The target is a thioesterase family protein from Bdellovibrionota.

Target sequence: MLESKFYPRFKDTDALGHINNASYSTWFEEARRPIFKFFVPDLDPKKWSLIIARIEVDFLAQGHYQKETTVKTWVEKVGNSSFVLVQEAYQENVVVARGKSFLVHFDYSTNKSVKIPDEIRKNLEALIVKGN

Starting nanobody, numbered sequentially along the chain: QVQLQESGGGLVQAGGSLRLSCAASERTFRRYNMGWFRQAPGREREFLAQIDPDGTIFYYAESVKDRTTISRDNAKNTVYLEMNNLNADDTGIYFCAAGKDLGSLNLSAYAYWGQGTQVTVSS

Structure prediction before any mutation:
């Protein structure tokens, strides 16, 4: 389980104190960076080796300005060249948004998917949540 | 050079809680990822948790994620591990570790290690 903490800013709200839906997508994106560092430790775009094939986001409850947001990120499954991330945003133990991302390890020079290296696989497997 | 010292080990009853501290000897502690590992007799050292320098990104091993909290106090150069609902499988030596590279949760990512503290869970 990966956890990332975010503090809503005024620009993250709809002016009356409810968090904009776009803010959750931004926090989910930022919360994926620690996973991306398994593949590209310096996050150098010239060394990039991932494609996001699909993103799903559900908005489950209203979030509030000035409440800390915790994004929980885990791995649902790891395939040969692909893996699935699940993310949930919480405020005070209430899930306010849920996301799922489908990623592929990818070689841009050959335009093909490639096997996830064993060392990276071990990092991903350490974050698998089994048996919801 | 970072020197790490774990404390808070000992005998704990099953169902009880573990509270470990790891004090660092150097102010450069604030620049490191801090991790906790454990090693049961006859087993390989296993990853438990990692926390980033700012205390905003946390990794937890799946086997312990529901009952484990890692935290740090950069003013005290100390990292903490709290684990609840202990059982016999939690018996082992608990190690604190420091590393600069977020590109791995594996043992190879950590340059500095404590001596470890024994935790024994009795029934």
């Amino acid at each position: 389980m990966l956890e990332s903490k975010f503090y809503p800013r005024f620009k993250d709200t709809d002016a009356l104190g409810h968090i904009n839906n776009a803010s959750y997508s931004t926090w989910f994106e930022e919360a994926r960076r620690p996973i991306f560092k398994f593949f590209v430790p310096d996050l150098d775009p010239k060394k990039w080796s991932l494609i996001i094939a699909r993103i799903e986001v559900d908005f489950l409850a209203q979030g509030h300005y000035q409440k800390e947001t915790t994004v929980k990120t885990w791995v649902e499954k790891v395939g040969n060249s692909s893996f699935v991330l699940v993310q949930e945003a919480y405020q005070e133990n209430v899930v306010v948004a849920r996301g799922k991302s489908f990623l592929v390890h990818f070689d841009y020079s050959t335009n093909k998917s490639v096997k996830i290296p064993d060392e990276i696989r071990k990092n991903l497997e350490a974050l698998i949540v089994k048996g919801n | 050079q970072v020197q790490l010292q774990e404390s808070g080990g000992g005998l704990v009853q099953a169902g009880g809680s573990l509270r470990l501290s790891c004090a660092a000897s150097e102010r450069t502690f604030r620049r490191y990822n801090m991790g906790w590992f454990r090693q049961a007799p006859g087993r390989e050292r296993e990853f438990l948790a990692q926390i980033d320098p700012d205390g905003t990104i946390f990794y937890y091993a799946e086997s312990v994620k529901d009952r484990t909290t890692i935290s740090r106090d950069n003013a005290k150069n100390t990292v903490y591990l709290e684990m609840n609902n202990l059982n016999a499988d939690d018996t082992g030596i608990y190690f604190c570790a420091a590393g600069k590279d977020l590109g791995s949760l594996n043992l190879s990512a950590y340059a500095y290690w404590g001596q470890g503290t024994q935790v024994t869970v009795s029934s």

All structures and binding outcomes described here are computed predictions, not measurements.

Ile57Arg + Tyr59Ala + Leu105Phe yields a binder predicted to grip the target less firmly than the starting design. The mutations add a positive charge and remove an aromatic ring in CDR2, and enlarge a hydrophobic side chain in CDR3. Neither design can be placed reliably on the target, so there are no contacts to explain the difference. The starting design stays.

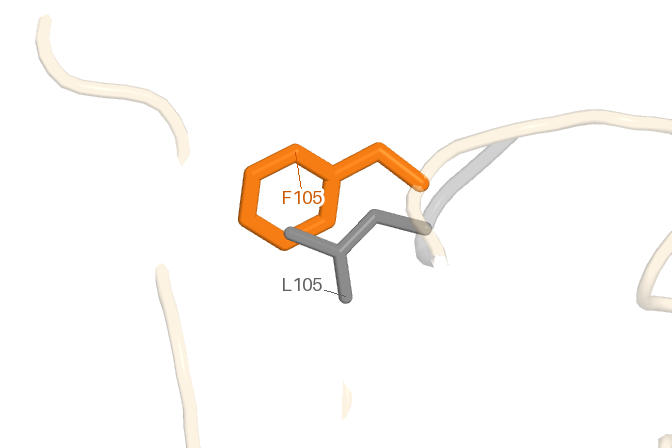
Leu105Phe, with the old binder laid onto the new pose, the old side chain gray and the new one orange; target residues, blue in these close-ups, are too distant to appear. Here and below, any dashes link polar atoms that lie close in one sampled model; only those that persist from model to model count as bonds in the text.

The Leu105Val mutant's predicted affinity for the target decreases. Valine is shorter than leucine and branches closer to the backbone, but with the binding position still uncertain, we cannot say what it touches. The starting design remains the best so far.

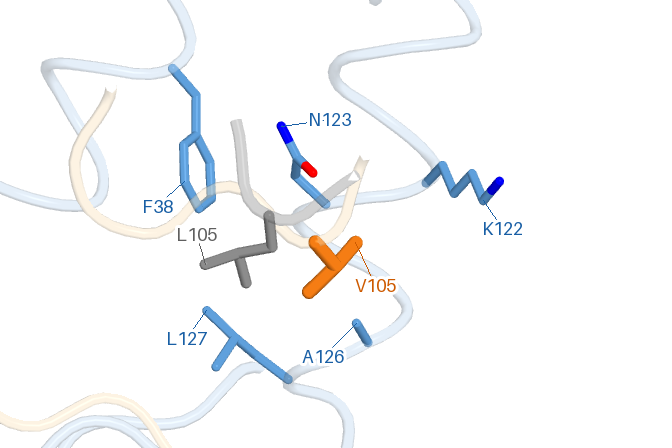
Leu105Val beside target Phe38, Lys122, Asn123, Ala126 and Leu127.

The predicted consequence of Thr56Arg + Leu102Met is stronger binding. A defined complex now emerges. In CDR2, Arg56 forms a backbone-to-backbone hydrogen bond with Lys5 on the target's N-terminal strand. In CDR3, the flexible Met102 brushes target Pro34, Lys37 and Phe38. The backbone bond does not itself require arginine, and either mutation could be responsible for the gain. Both are carried forward.

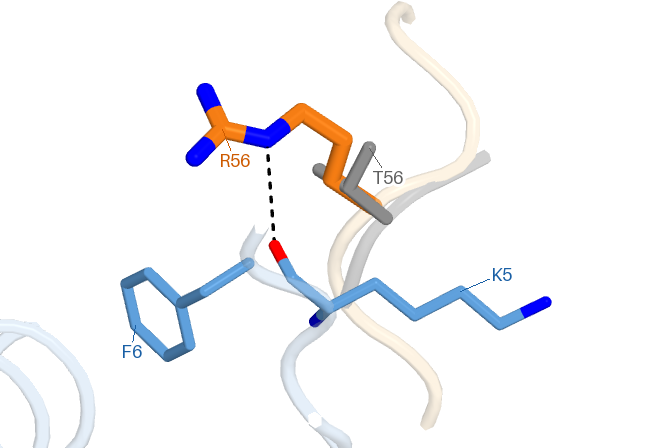
Thr56Arg beside target Lys5 and Phe6.

For Asp101His + Gly103Arg + Ser104Leu, the predicted call is reduced binding. These CDR3 positions previously made only light contact: Asp101 with target Pro41, Gly103 with Lys37, Phe38 and Asn123, and Ser104 with Phe38, Glu119 and Asn123. All become bulkier, and the mutant has no dependable placement. The loop may lie too close to the target's helices to take the extra volume. The mutations are dropped.

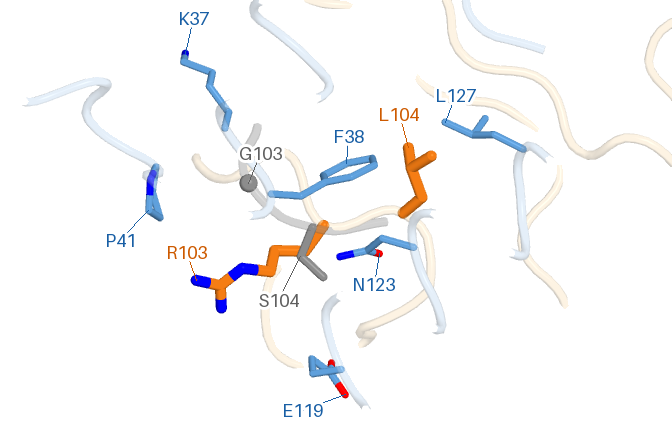
Ser104Leu and Gly103Arg laid onto the earlier design's pose, near target Lys37, Phe38, Glu119 and Asn123.

Asn106Leu, when evaluated, helps predicted binding. Asn106 in CDR3 was hydrogen-bonded to target Glu119, whereas leucine packs against Glu119 and Lys122 on the C-terminal helix. Charged residues have hydrocarbon stems that a nonpolar side chain can rest on, and that packing is probably worth more than an exposed hydrogen bond competing with water. Leu106 joins the best design so far.

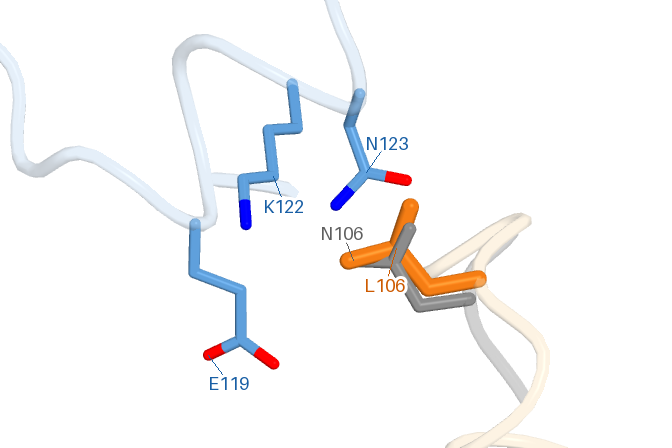
Asn106Leu beside target Glu119, Lys122 and Asn123.

Leu105Tyr yields a binder expected to hold the target less firmly than the best design so far. Leu105 packed against target Phe38 and Leu127 while its backbone hydrogen-bonded to Asn123. Tyrosine gives these up and rests on Ala126. Elsewhere, binder Met102 settles against target Pro34, and binder Lys65 leaves target Met1. The large ring may fit poorly between the helices and displace the loop's backbone. Leucine stays.

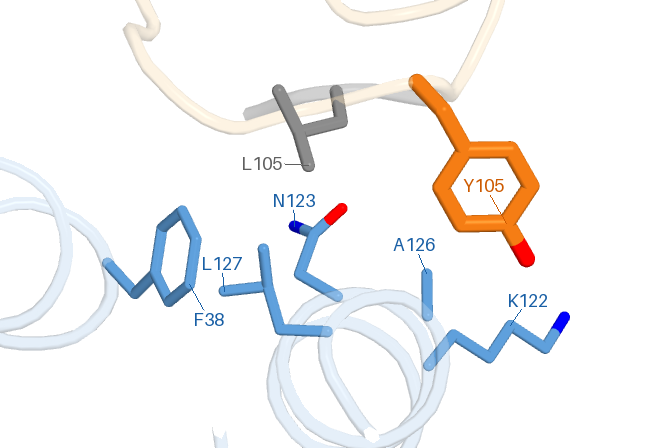
Leu105Tyr beside target Phe38, Asn123, Ala126 and Leu127.

The Tyr59Asp mutant's predicted affinity falls sharply. Tyr59 in CDR2 packed against target Leu2 and Leu127, spanning the N-terminal strand and the C-terminal helix. With aspartate, the complex no longer has a well-defined arrangement. A short, charged side chain is costly to bury against leucines and cannot cover them as a ring does, which likely explains the loss. Tyr59 is retained.

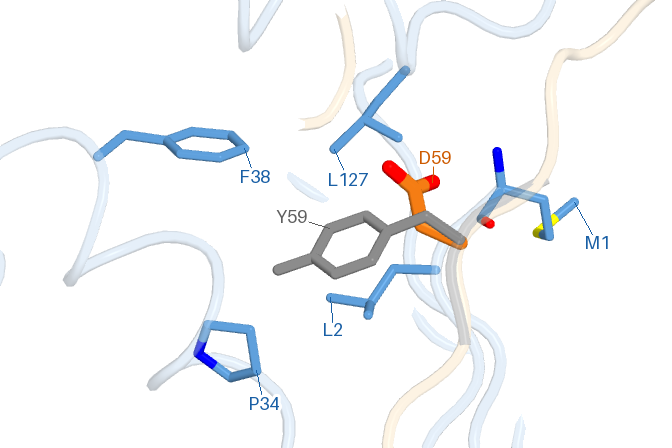
Tyr59Asp laid onto the earlier design's pose, near target Met1, Leu2, Pro34, Phe38 and Leu127.

The modelled consequence of Arg56His + Asp101Trp + Ser104Leu is much weaker binding. In the best design so far, Arg56 pairs with the backbone of target Lys5, Asp101 grazes Lys37, and Ser104 hydrogen-bonds to Asn123. The mutant cannot be positioned with any certainty. Leucine lacks the hydroxyl of serine, and both mutants carrying Ser104Leu have lost ground, though each has other changes that could be responsible. Nothing is kept.

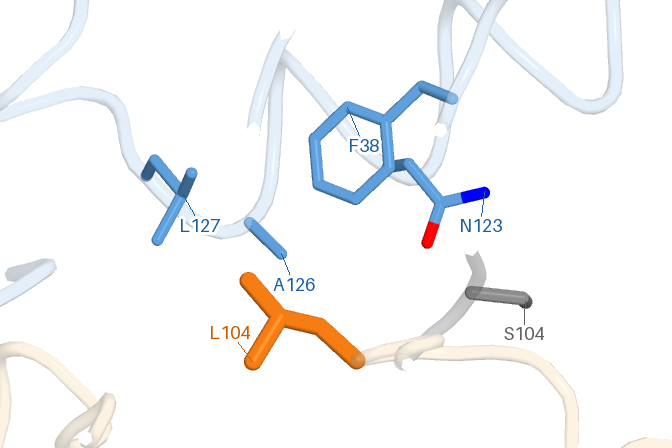
Ser104Leu laid onto the earlier design's pose, near target Phe38, Asn123, Ala126 and Leu127.

For Ile57Thr + Phe58Leu + Leu107Pro, the predicted call is enhanced binding. In CDR2, Thr57 packs against target Pro34 as isoleucine did. Leu58 keeps the backbone pairing and packing with target Glu3, but loses the contact phenylalanine made with Lys5. Binder Arg56 gains a further hydrogen bond, to the Lys5 backbone. Position 107 has no lasting target contact before or after, although proline might stiffen CDR3 in a useful shape. The credit cannot be divided, and all three mutations are carried forward.

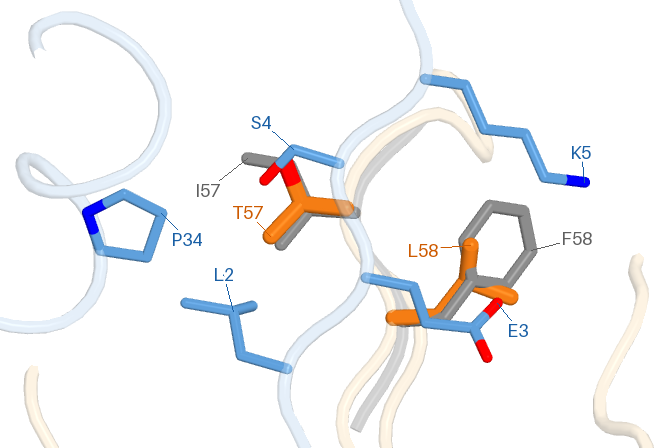
Phe58Leu and Ile57Thr beside target Leu2, Glu3, Ser4, Lys5 and Pro34.

Asp52Ser, on evaluation, hurts predicted binding. Neither side chain at this CDR2 position makes sustained contact with the target, yet binder Arg56 loses its newly gained hydrogen bond to the Lys5 backbone. The effect is presumably indirect, with aspartate helping to shape the loop or orient the arginine. Asp52 stays.

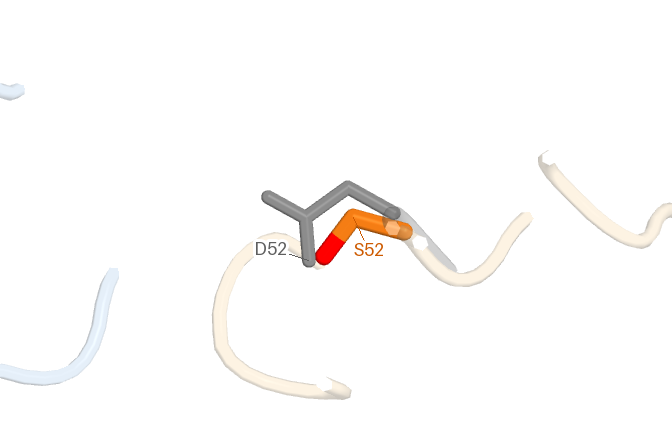
Asp52Ser, with no target residue near enough to be drawn.

Leu105Val + Ala109Arg + Ala111Asp, all in CDR3, yields a binder predicted to grip less firmly than the best design so far. Val105 keeps the backbone hydrogen bond to target Asn123 but packs on Ala126 in place of Phe38 and Leu127. Arg109 just reaches target Glu119, which alanine did not, and position 111 stays clear of the target. Binder Met102 gains packing with target Pro34, while CDR2 loses the extra Arg56 bond, Thr57's packing on Pro34 and Leu58's on Glu3. The mutant is set aside.

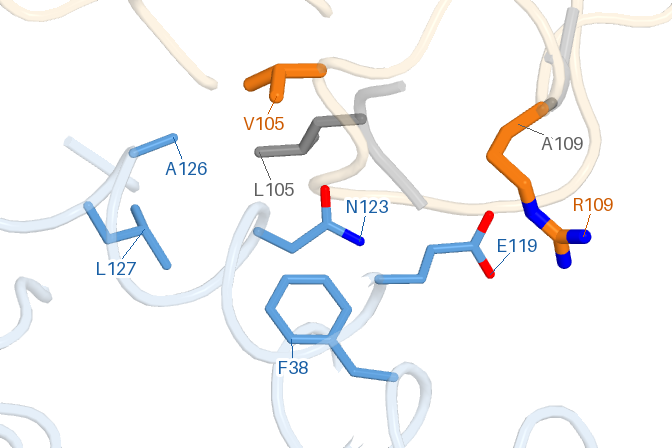
Leu105Val and Ala109Arg beside target Phe38, Glu119, Asn123, Ala126 and Leu127.

The Met34Leu + Leu105Val + Ala109Arg mutant's predicted affinity increases. Val105 again bonds through its backbone to target Asn123 and moves onto Ala126, and Arg109 again skims Glu119. The same CDR2 contacts are lost and Met102 again meets target Pro34, but binder Tyr59 now also packs on target Met1. Binder position 34, in CDR1, has no stable target contact with either side chain.

This mutant differs from the previous one only in having Leu34 and keeping Ala111. Positions away from the interface therefore separate the outcomes, perhaps by altering how the loops are supported. Since Leu105Val alone was unfavorable in the starting design, valine cannot be assumed to help. All three mutations enter the best design so far.

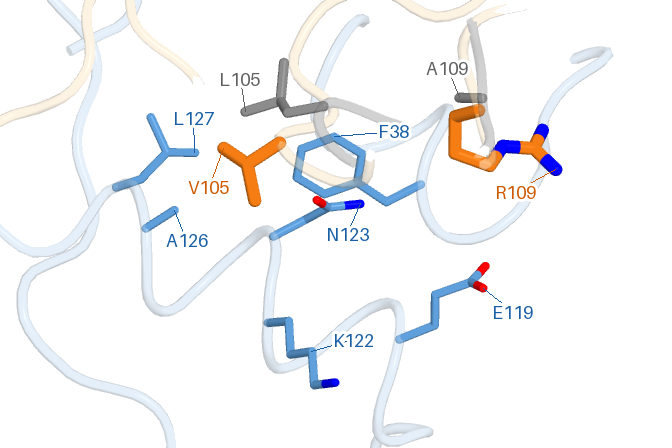
Leu105Val and Ala109Arg beside target Phe38, Glu119, Lys122, Asn123, Ala126 and Leu127.

The predicted consequence of Leu58Val + Leu106Gln + Ala111Asp is greatly weakened binding. Val58 preserves the backbone pairing with target Glu3, but its packing shifts from Lys5 to Glu3. Gln106 still lies against target Glu119 and hydrogen-bonds to its backbone and to Asn123, but leaves Lys122. Binder Arg109 gains a salt bridge with Glu119, binder Ser104 loses its bond to Asn123, and Asp111 remains off the interface. The new polar contacts may not repay the loss of leucine's packing, though Ala111Asp has now appeared in two unfavorable mutants and could also contribute. None is kept.

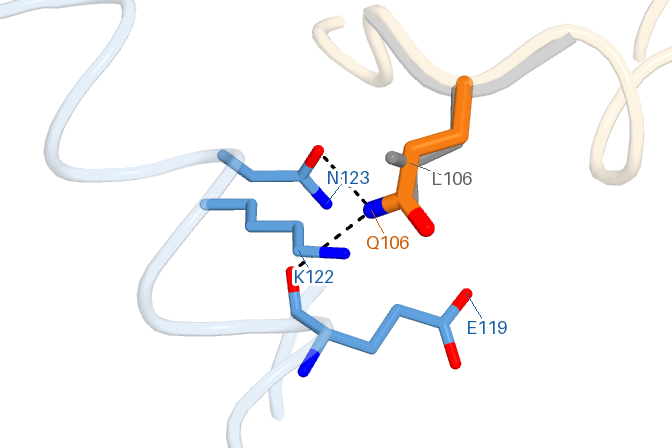
Leu106Gln beside target Glu119, Lys122 and Asn123.

For Arg56Phe + Ser108Ile, the predicted call is strongly reduced binding. Phe56 maintains the backbone pairing with target Lys5, while Ile108 in CDR3 loses the slight contact serine had with Glu119. Once more, binder Arg109 forms a salt bridge with Glu119 as Ser104 releases target Asn123, so that bridge is no guarantee of improvement. Both mutations replace polar side chains with hydrophobic ones that find no new packing, a plausible cost. Both are dropped.

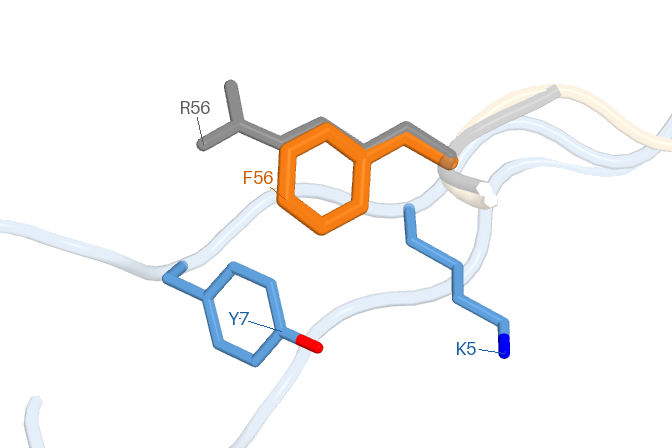
Arg56Phe beside target Lys5 and Tyr7.

Evaluated together, Thr57Leu + Gly103Phe + Leu106Arg hurts predicted binding severely. Thr57 lightly touched target Leu2, Glu3, Ser4 and Pro34, Gly103 lay against the edges of Phe38 and Asn123, and Leu106 packed on Glu119 and Lys122. No trustworthy placement survives. Phenylalanine could crowd the space that glycine occupied, and arginine brings a positive charge next to target Lys122, but the causes cannot be separated. The best design so far is unchanged.

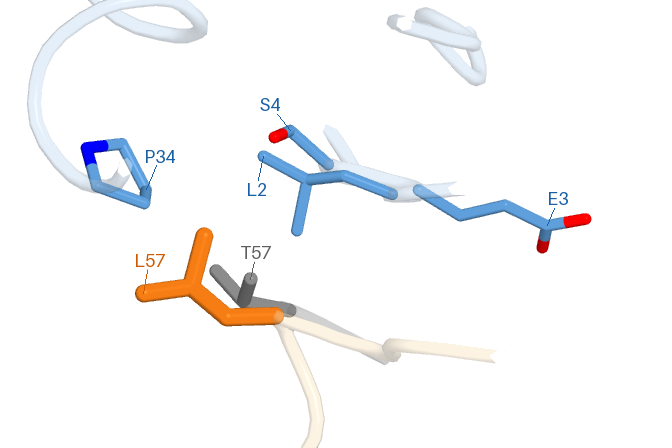
Thr57Leu laid out beside target Leu2, Glu3, Ser4 and Pro34.

Arg56Ile + Gly103Val yields a binder modelled to hold the target far less firmly than the best design so far. Ile56 keeps the backbone pairing with target Lys5, and Val103 packs on Phe38, which glycine only grazed. The surroundings rearrange: binder Met102 moves from target Pro34 to Phe38, Val105 packs on Asn123, and framework Glu62 meets Ile128. Meanwhile, binder Leu58 leaves target Lys5 and Tyr59 leaves Met1. Added bulk at 103 may push the binder out of its preferred position, though losing arginine could matter as much. Neither mutation is kept.

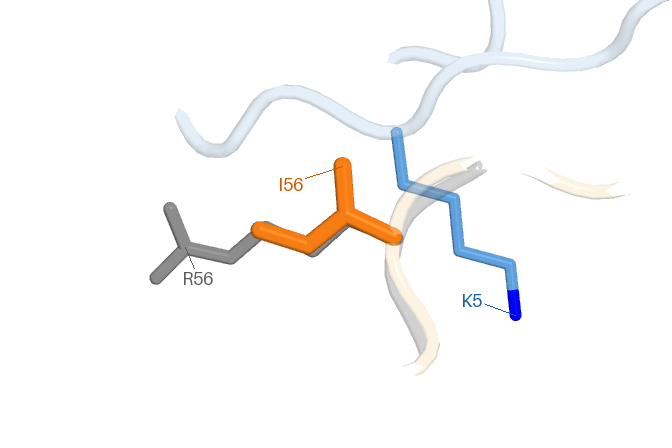
Arg56Ile beside target Lys5.

The Arg56Tyr mutant's predicted affinity decreases. Tyrosine retains the backbone pairing with target Lys5 and adds packing against Lys5 and Tyr7, so the contacts do not explain the decline. This isolated change does show that arginine is preferred to tyrosine here, possibly because of its charge or its effect on the loop. Arg56 stays.

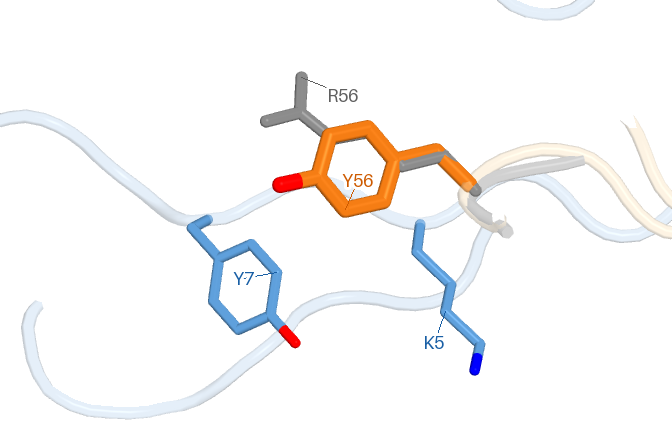
Arg56Tyr beside target Lys5 and Tyr7.

The best design overall carries Met34Leu + Thr56Arg + Ile57Thr + Phe58Leu + Leu102Met + Leu105Val + Asn106Leu + Leu107Pro + Ala109Arg. It is predicted to bind far better than the starting design, with a confidently modelled interface.

Final sequence: QVQLQESGGGLVQAGGSLRLSCAASERTFRRYNLGWFRQAPGREREFLAQIDPDGRTLYYAESVKDRTTISRDNAKNTVYLEMNNLNADDTGIYFCAAGKDMGSVLPSRYAYWGQGTQVTVSS

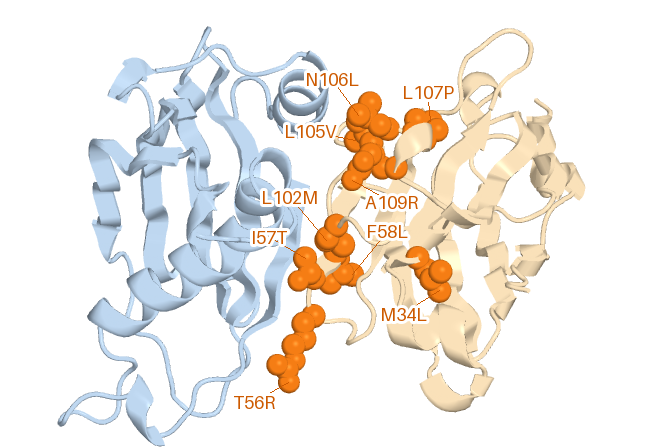
The whole final complex, with the target pale blue, the binder pale orange and the side chains that differ from the start as orange spheres.

The predictions favor a binder that pairs with the target's N-terminal strand while covering the neighboring helices. Binder Arg56, Leu58 and Tyr60 make backbone hydrogen bonds with target Lys5, Glu3 and Met1, respectively. Framework Glu62 and Lys65 close around Met1, and Glu62 also reaches target Val129. Position 59 appears to need a large, uncharged side chain, such as tyrosine, to cover target Met1, Leu2 and Leu127. At 56, arginine is favored even though other residues preserve the backbone bond.

In CDR3, the predictions favor a flexible nonpolar Met102 against target Pro34, a small Gly103, and a small polar Ser104 bonded to Asn123. Position 105 suits a modest aliphatic side chain that lets its backbone reach Asn123, and 106 suits leucine lying on Glu119 and Lys122.

The clearest changes to avoid are aspartate at 59, tyrosine at 56 or 105, asparagine at 106 and replacing Asp52 with serine. Bulk at 103 or 104, glutamine or arginine at 106, and aspartate at 111 are also suspect, although they were tried only in combinations. Extra contacts alone do not ensure better predicted binding, and residues that never touch the target can still change the outcome.